Scientist: The target is a DUF6843 domain-containing protein from Chromatiaceae. Its site combines strands, loops and short helical stretches, with hydrophobic side chains lying beside acidic ones.

The target sequence is: MTTTFTLPNFKSILLCSFASALLSYSLTACSDPVQQREAEHYILPANYVGAFYVIFDQASGEPLQYQHDARQYQIPANGVLLTQAKISEGAIAADKLRFFRQNAPEQLTEITSRWLTSIDTEQAYQDNTTYIFGGGPGVYSSSELKCDIHFRGFHIGTKSQILDEVNHFDIESFIRQNKLNCD

The starting design, a 67-residue minibinder, is: MPEEKKEALKFAKKKLKKLGLDKPETFNEILDLIKEYPDDNPLGDKEMDLLEIIFAVVRKYKKLREQ

Predicted structure:
Amino acid sequence: MTTTFTLPNFKSILLCSFASALLSYSLTACSDPVQQREAEHYILPANYVGAFYVIFDQASGEPLQYQHDARQYQIPANGVLLTQAKISEGAIAADKLRFFRQNAPEQLTEITSRWLTSIDTEQAYQDNTTYIFGGGPGVYSSSELKCDIHFRGFHIGTKSQILDEVNHFDIESFIRQNKLNCD
Amino acid sequence: MPEEKKEALKFAKKKLKKLGLDKPETFNEILDLIKEYPDDNPLGDKEMDLLEIIFAVVRKYKKLREQ
């Protein structure tokens, strides 16, 4: 029996890494291509900075919306979208994964810069550029839950904003305090 | 140790000092968690995960200091 409760901020990614690595080698011997997931658009509030999340399989959450053949995720002001949708699995092409800040109902500004490099402060970032980073699938597990809670998490901000702890929050605490489940 | 982990530890040390949380046990907790994080994690965002480790420990000790 393997538990990962000692590393709450690692919880979902560490579990997936260990289990998936062992099973994937066996399955990939069948030459299956990596599954591509459908396009995703994330619509953030005006001037939003910090962590944002989509938590899936929430019966009381927002129904899944589509526009232009892409999932539309409207992120609320608190940064956490609860959706009835299931998490979509697989890789996604860079031009299919898009992020916007909504300045007015019909006015979106696209955020196209991605933070793909290390935390190294010695590399030149553009200090005033807004970046998106994150997006791996996450899983929250607890002995108090009957199932796993799936989510995706990201950050938006300048380099200094992303490196400021006030712009992060504990998704595990959010899940526990709101007593979320997965059916 | 991979370079991104070294960079994260350097950042953590600076962040703890700036916040007045630079007791050795606080840094050692971050160090242990970062060492435990897999060096090769193709499913995750390494930089985001390392930041979340650091900030989880920061939040813990900020809360303890307020009690």
């Amino acid at each position: 029996m393997t538990t990962t409760f000692t590393l709450p901020n690692f919880k979902s990614i560490l579990l997936c890494s260990f289990a998936s690595a062992l099973l994937s080698y066996s399955l990939t011997a069948c030459s299956d291509p990596v599954q591509q997931r459908e396009a995703e658009h994330y619509i953030l509030p005006a001037n939003y900075v910090g962590a944002f999340y989509v938590i899936f399989d929430q019966a009381s959450g927002e129904p899944l919306q589509y526009q232009h053949d892409a999932r539309q995720y409207q992120i609320p002001a608190n940064g956490v979208l609860l959706t009835q949708a299931k998490i979509s699995e697989g890789a996604i092409a860079a031009d299919k994964l898009r992020f916007f800040r909504q300045n007015a109902p019909e006015q979106l500004t696209e955020i196209t810069s991605r933070w793909l490099t290390s935390i190294d402060t010695e590399q030149a970032y553009q200090d005033n550029t807004t970046y998106i980073f994150g997006g791996g699938p996450g899983v929250y597990s607890s002995s108090e839950l009957k199932c796993d809670i799936h989510f995706r998490g990201f950050h938006i901000g300048t380099k200094s904003q992303i490196l400021d702890e006030v712009n992060h929050f504990d998704i595990e605490s959010f899940i526990r305090q709101n007593k979320l489940n997965c059916d | 140790m991979p370079e991104e982990k070294k960079e994260a530890l350097k950042f953590a040390k600076k962040k703890l000092k700036k916040l007045g949380l630079d007791k050795p046990e606080t840094f050692n907790e971050i160090l242990d968690l970062i060492k435990e994080y897999p060096d090769d994690n193709p499913l995750g965002d390494k930089e985001m995960d390392l930041l979340e480790i650091i900030f989880a420990v920061v939040r813990k000790y900020k809360k303890l200091r307020e009690q």

How do they meet?

Colleague: All structures and binding effects here are computed, and none is measured. Binder helix 3 lays Met48, Leu51 and Phe55 across a target surface that includes Ile119, Phe133, Leu163 and His168. Helix 1 adds Phe11, while binder Lys15 and Lys62 form salt bridges with target Glu165. The best design so far serves as the template for each variant.

Scientist: What does K15H do in helix 1?

Colleague: Predicted binding is sharply reduced. Besides its salt bridge, binder Lys15 hydrogen-bonds to the backbone of target Leu163. Histidine is shorter and mostly neutral, which may matter in this template, but the variant has no reliable placement to inspect.

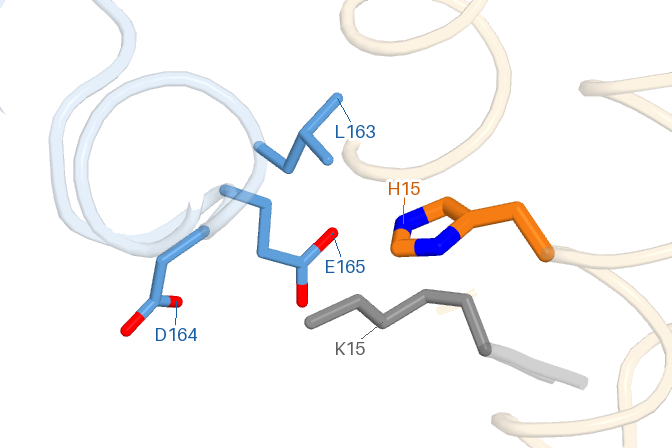
K15H is shown with target Leu163, Asp164 and Glu165, with the old side chain gray, the new one orange and target residues blue. Dashes in these pictures mark polar contacts in a single prediction; a bond that most other predictions lack is treated as absent in the text.

Scientist: And G44Y, in the loop before helix 3?

Colleague: It is a far poorer predicted binder. Binder Gly44 has no lasting contact with the target, and with tyrosine the complex becomes uncertain. The loop may need glycine's flexibility or lack room for a ring.

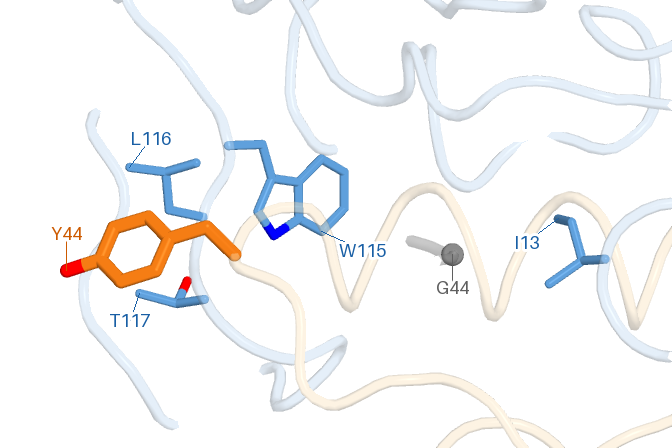
G44Y is overlaid on the template's pose near target Trp115, Leu116 and Thr117.

Scientist: How does E7Q fare in helix 1?

Colleague: It underperforms badly in silico. Binder Glu7 rests against target Ser118 and hydrogen-bonds to it. Glutamine could do both in principle, yet no dependable pose emerges, so the contacts leave the loss unexplained.

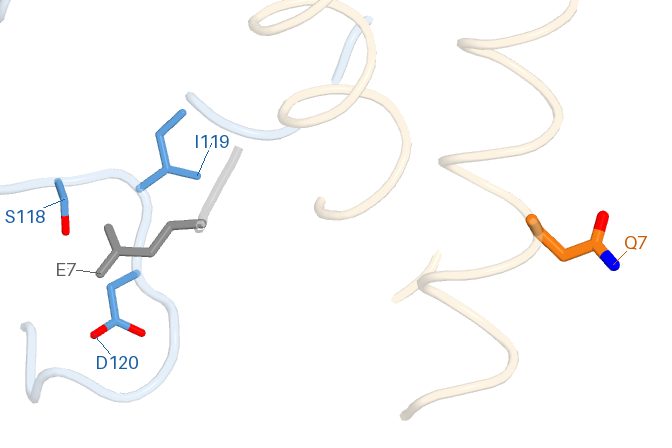
E7Q is superimposed on the template's pose beside target Ser118, Ile119 and Asp120.

Scientist: What about E47D, early in helix 3?

Colleague: That variant is predicted to bind much worse. Binder Glu47 lies against target Ile119 and Phe133. Aspartate keeps the charge with less reach, but the variant cannot be placed with confidence, leaving the cause open.

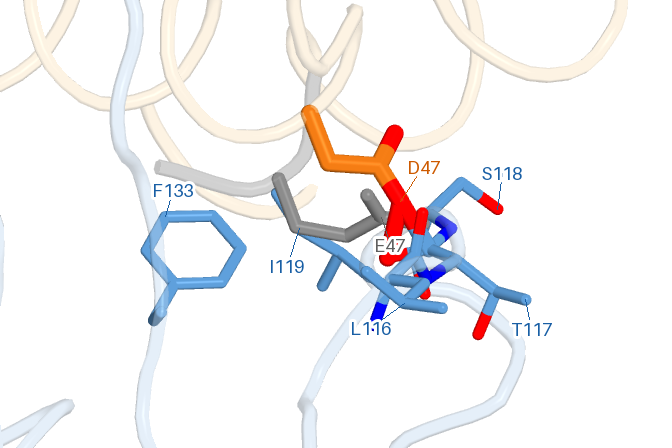
E47D appears with target Thr117, Ser118, Ile119 and Phe133.

Scientist: Suppose helices 1 and 3 both change, with L19Y+M48Y?

Colleague: The modelled interface deteriorates severely. Binder Leu19 only grazes target Glu165, whereas Met48 nestles among target Phe133, Gly134, Gly153, Phe154 and His155. The two bulky tyrosines give no trustworthy arrangement, and neither can be blamed alone.

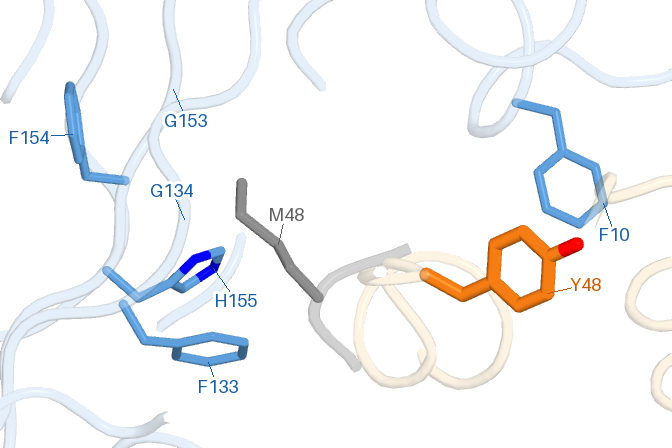
M48Y is laid onto the template's pose among target Phe133, Gly134, Gly153, Phe154 and His155.

Scientist: What happens with K10S in helix 1?

Colleague: Predicted binding is greatly reduced. Binder Lys10 has no consistent target partner here, yet serine leaves the pose unresolved. Contacts do not account for this, though serine's weaker helix propensity might contribute.

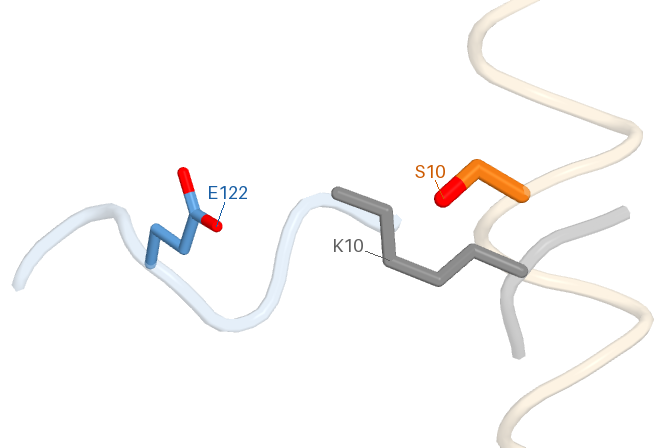
K10S is overlaid on the template's pose near target Glu122.

Scientist: And A56K in helix 3?

Colleague: The modelled interface improves. Binder Ala56 makes no regular contact, while lysine reaches target Glu172 and forms a salt bridge. A long, positive side chain apparently recruits an acidic partner beyond alanine's reach. This variant replaces the starting design as the template.

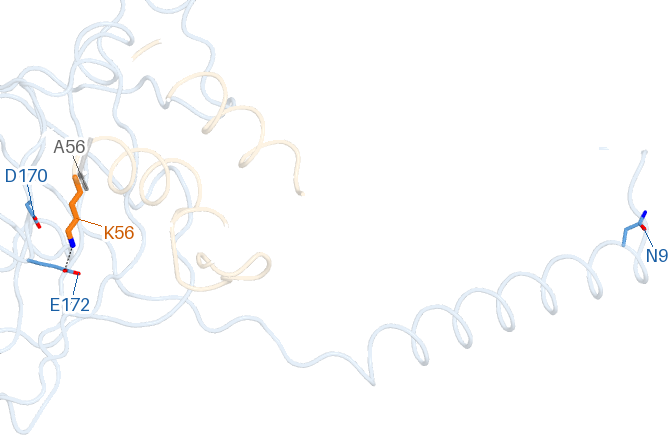
A56K is shown with target Asn9, Asp170 and Glu172.

Scientist: On that template, what does L51T do in helix 3?

Colleague: It makes a much poorer predicted binder. Binder Leu51 fits against target Ile119, Leu163 and His168, but threonine merely brushes Ser118, Phe133 and His168. It is probably too short and polar for this largely hydrophobic patch. Although binder Glu47 gains contact with target Thr117, binder Phe11, Glu52 and Arg59 each lose an interaction.

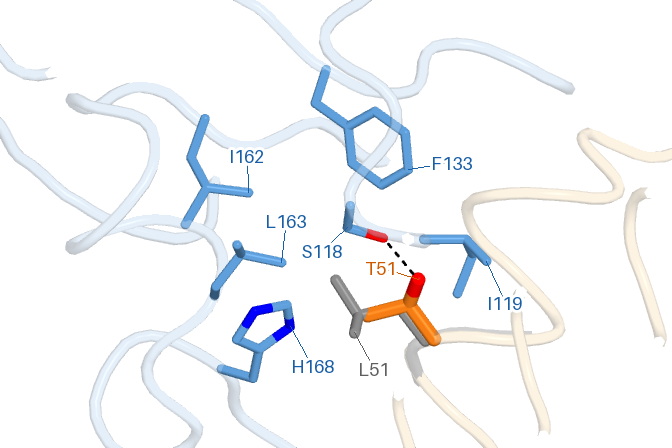
L51T appears among target Ser118, Ile119, Phe133, Leu163 and His168.

Scientist: How about K15Q+R59Y, in helices 1 and 3?

Colleague: The pair underperforms by a wide margin in silico. Binder Gln15 only skims target Leu163 and Glu165, without lysine's hydrogen bond or salt bridge. Binder Tyr59 gives up arginine's contact with target Phe169 and finds no steady replacement. Contacts with target Gly153 and His155 also disappear. Either edit could be responsible.

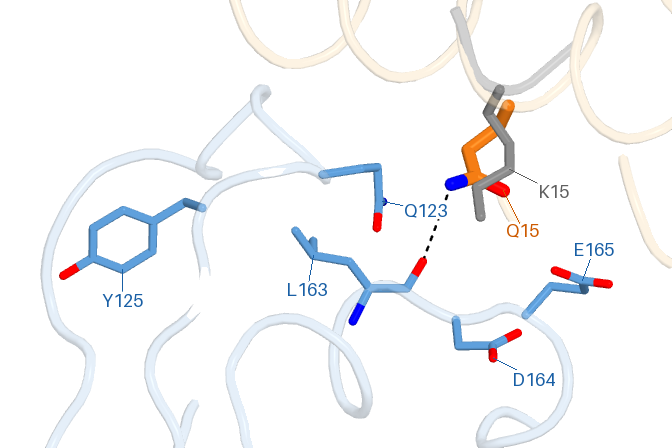
K15Q is shown beside target Leu163, Asp164 and Glu165.

Scientist: What comes of E47G+K56Q, both in helix 3?

Colleague: It is predicted to bind worse. Binder Gly47 trades packing against target Phe133 for a backbone-to-backbone hydrogen bond with Thr117. Binder Gln56 loses the salt bridge to target Glu172 and hardly reaches Asp170, while binder Glu7 ends up near the like-charged target Asp120. Poorer charge pairing is plausible, but the edits are not separated.

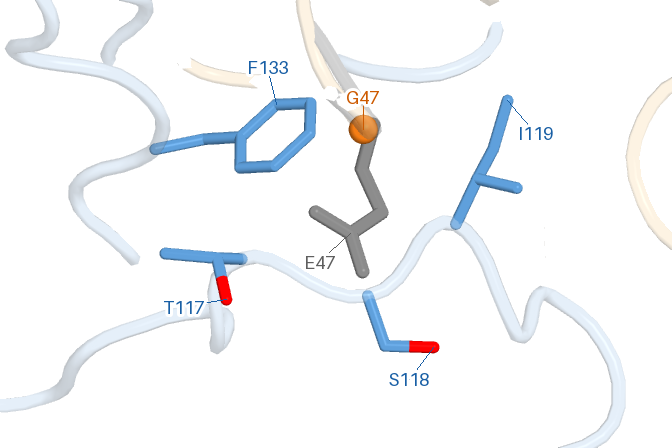
E47G appears with target Thr117, Ser118, Ile119 and Phe133.

Scientist: And the aromatic swaps F11Y+F55W, in helices 1 and 3?

Colleague: The modelled interface deteriorates greatly. Binder Phe11 meets target Ile119, Thr121 and Leu163, and binder Phe55 covers target Leu163, Asp164, Glu165 and His168. An added hydroxyl or a larger ring might disrupt that fit, though there is no reliable pose to show which.

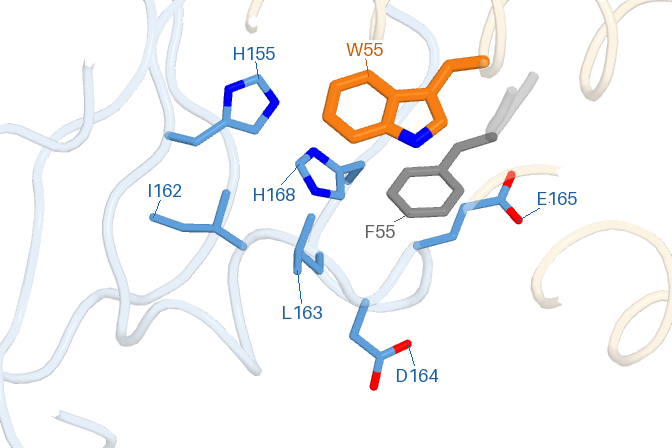
F55W is shown with target Leu163, Asp164, Glu165 and His168.

Scientist: What does R59M do, further along helix 3?

Colleague: Predicted binding is strongly reduced. Binder Arg59 leans on target Phe169, whereas methionine contacts Glu165 instead, and binder Glu52 loses its hydrogen bond to target His155. Arginine's flat, positive end may suit an aromatic ring in acidic surroundings better than a neutral side chain does.

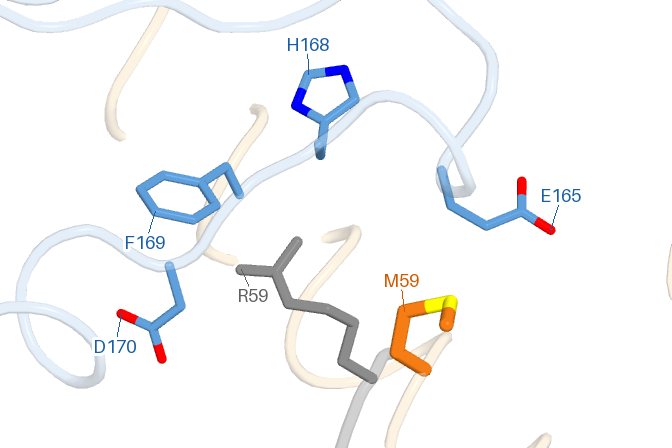
R59M appears near target Glu165, His168, Phe169 and Asp170.

Scientist: How does E47D+M48F fare, at neighbouring positions in helix 3?

Colleague: It outperforms the template in silico, so both edits are carried forward with A56K. Binder Asp47 keeps contact with target Phe133 and adds Ser118. Binder Phe48 retains methionine's partners except target His155, which also loses its hydrogen bond with binder Glu52. A flat ring may sit well over target Gly134 and Gly153, which lack side chains. E47D alone was unfavorable on an earlier template, but no variant isolates M48F.

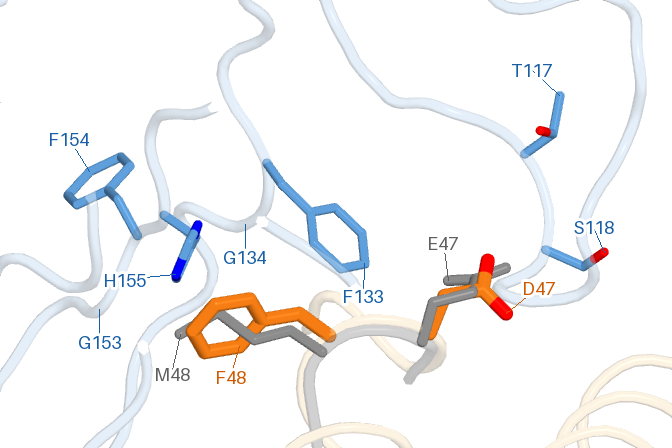
E47D+M48F is shown with target Ser118, Phe133, Gly134, Gly153, Phe154 and His155.

Scientist: What about E52Q+I54F, in the middle of that helix?

Colleague: This is a far poorer predicted binder. Binder Glu52 touches and hydrogen-bonds to target His168, while binder Ile54 makes only glancing contact with target Ile119. The variant has no convincing pose. Crowding by the new ring is possible, but the charge changes too.

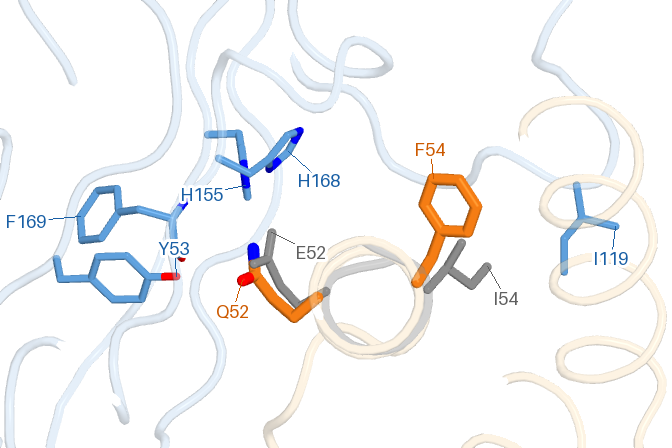
E52Q+I54F appears with target Tyr53, Ile119, His155, His168 and Phe169.

Scientist: And E7Q in helix 1, on the current template?

Colleague: Predicted binding is essentially unchanged, and the template keeps Glu7. Binder residue 7 shifts from target Ser118 to Asp120, binder Lys10 also meets Asp120, and binder Phe48 picks up target His155. An edit that was very costly at the start is now tolerated, perhaps because the rest of the interface is more secure.

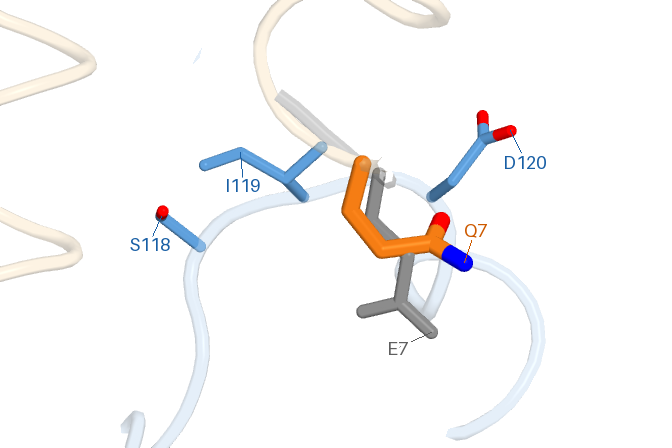
E7Q is shown beside target Ser118, Ile119 and Asp120.

Scientist: What follows from K15E+R59Y, in helices 1 and 3?

Colleague: It is predicted to bind far worse. In the template, Lys15 engages target Leu163 and Glu165, and Arg59 lies against target Phe169. The variant's placement is uncertain. Binder Glu15 might repel target Glu165, and both edits remove positive charge near an acidic stretch.

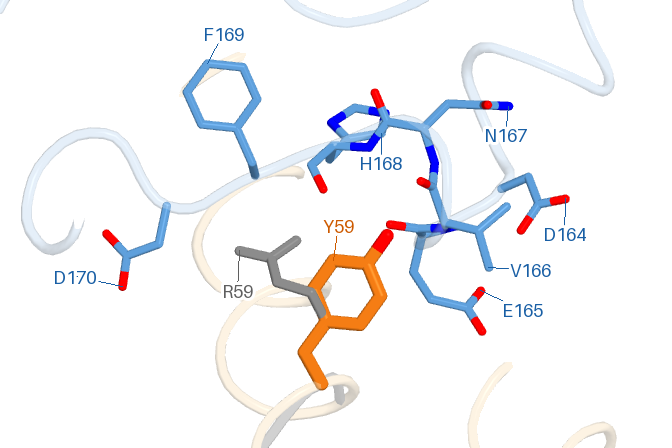
R59Y is laid onto the template's pose near target Glu165, His168, Phe169 and Asp170.

Scientist: How about K15H+E52Q, in the same two helices?

Colleague: Predicted binding is improved, and this becomes the template. Binder His15 hydrogen-bonds to target Glu165, replacing lysine's salt bridge and its bond to the Leu163 backbone. Binder Gln52 keeps a hydrogen bond to target His168, although neither it nor Leu51 still packs there. Binder Lys10 gains contact with target Asp120. Neutral hydrogen-bonding groups seem sufficient here, but neither edit can take sole credit. Each appeared earlier in a much poorer predicted binder, suggesting that the accompanying residues matter.

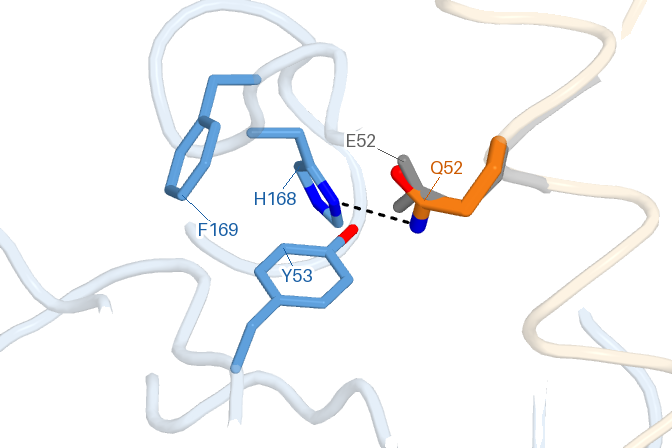
E52Q appears with target Tyr53, His168 and Phe169.

Scientist: Which design is best overall?

Colleague: The one carrying K15H+E47D+M48F+E52Q+A56K. It is predicted to bind far better than the starting design, and its interface is modelled with confidence.

Its sequence is: MPEEKKEALKFAKKHLKKLGLDKPETFNEILDLIKEYPDDNPLGDKDFDLLQIIFKVVRKYKKLREQ

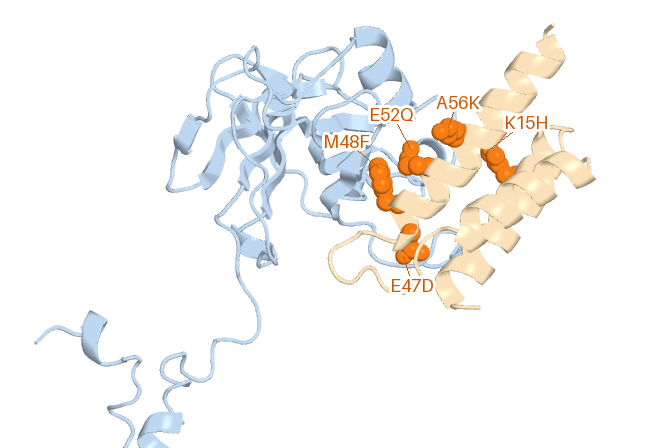
The whole final complex shows the target in pale blue and the binder in pale orange, with side chains that differ from the start as orange spheres.

Scientist: So what does this target want from a binder?

Colleague: The predictions favor a hydrophobic centre. Binder Phe11 covers target Ile119 and Leu163, binder Phe48 lies on the patch around target Phe133 and Gly153, binder Leu51 meets target Ile119 and Phe133, and binder Phe55 spans target Leu163 and His168.

Around that centre, they favor positive side chains facing acids: binder Lys10 and Lys14 with target Asp120, Lys14 also with Glu122, Lys56 with Glu172, and Lys62 with Glu165. Binder Arg59 is preferred beside target Phe169. Hydrogen bonds complete the fit, from binder His15, Asp45 and Gln52 to target Glu165, the Gly134 backbone and His168, respectively.

They argue against a small polar residue at binder position 51, replacing Arg59, or enlarging Phe11 and Phe55 together. G44Y and K10S are also disfavored, at least in the starting design. At binder positions 7, 15, 47 and 52, the same edit accompanies different outcomes, so the predictions favor judging those choices in combination with the rest of the sequence.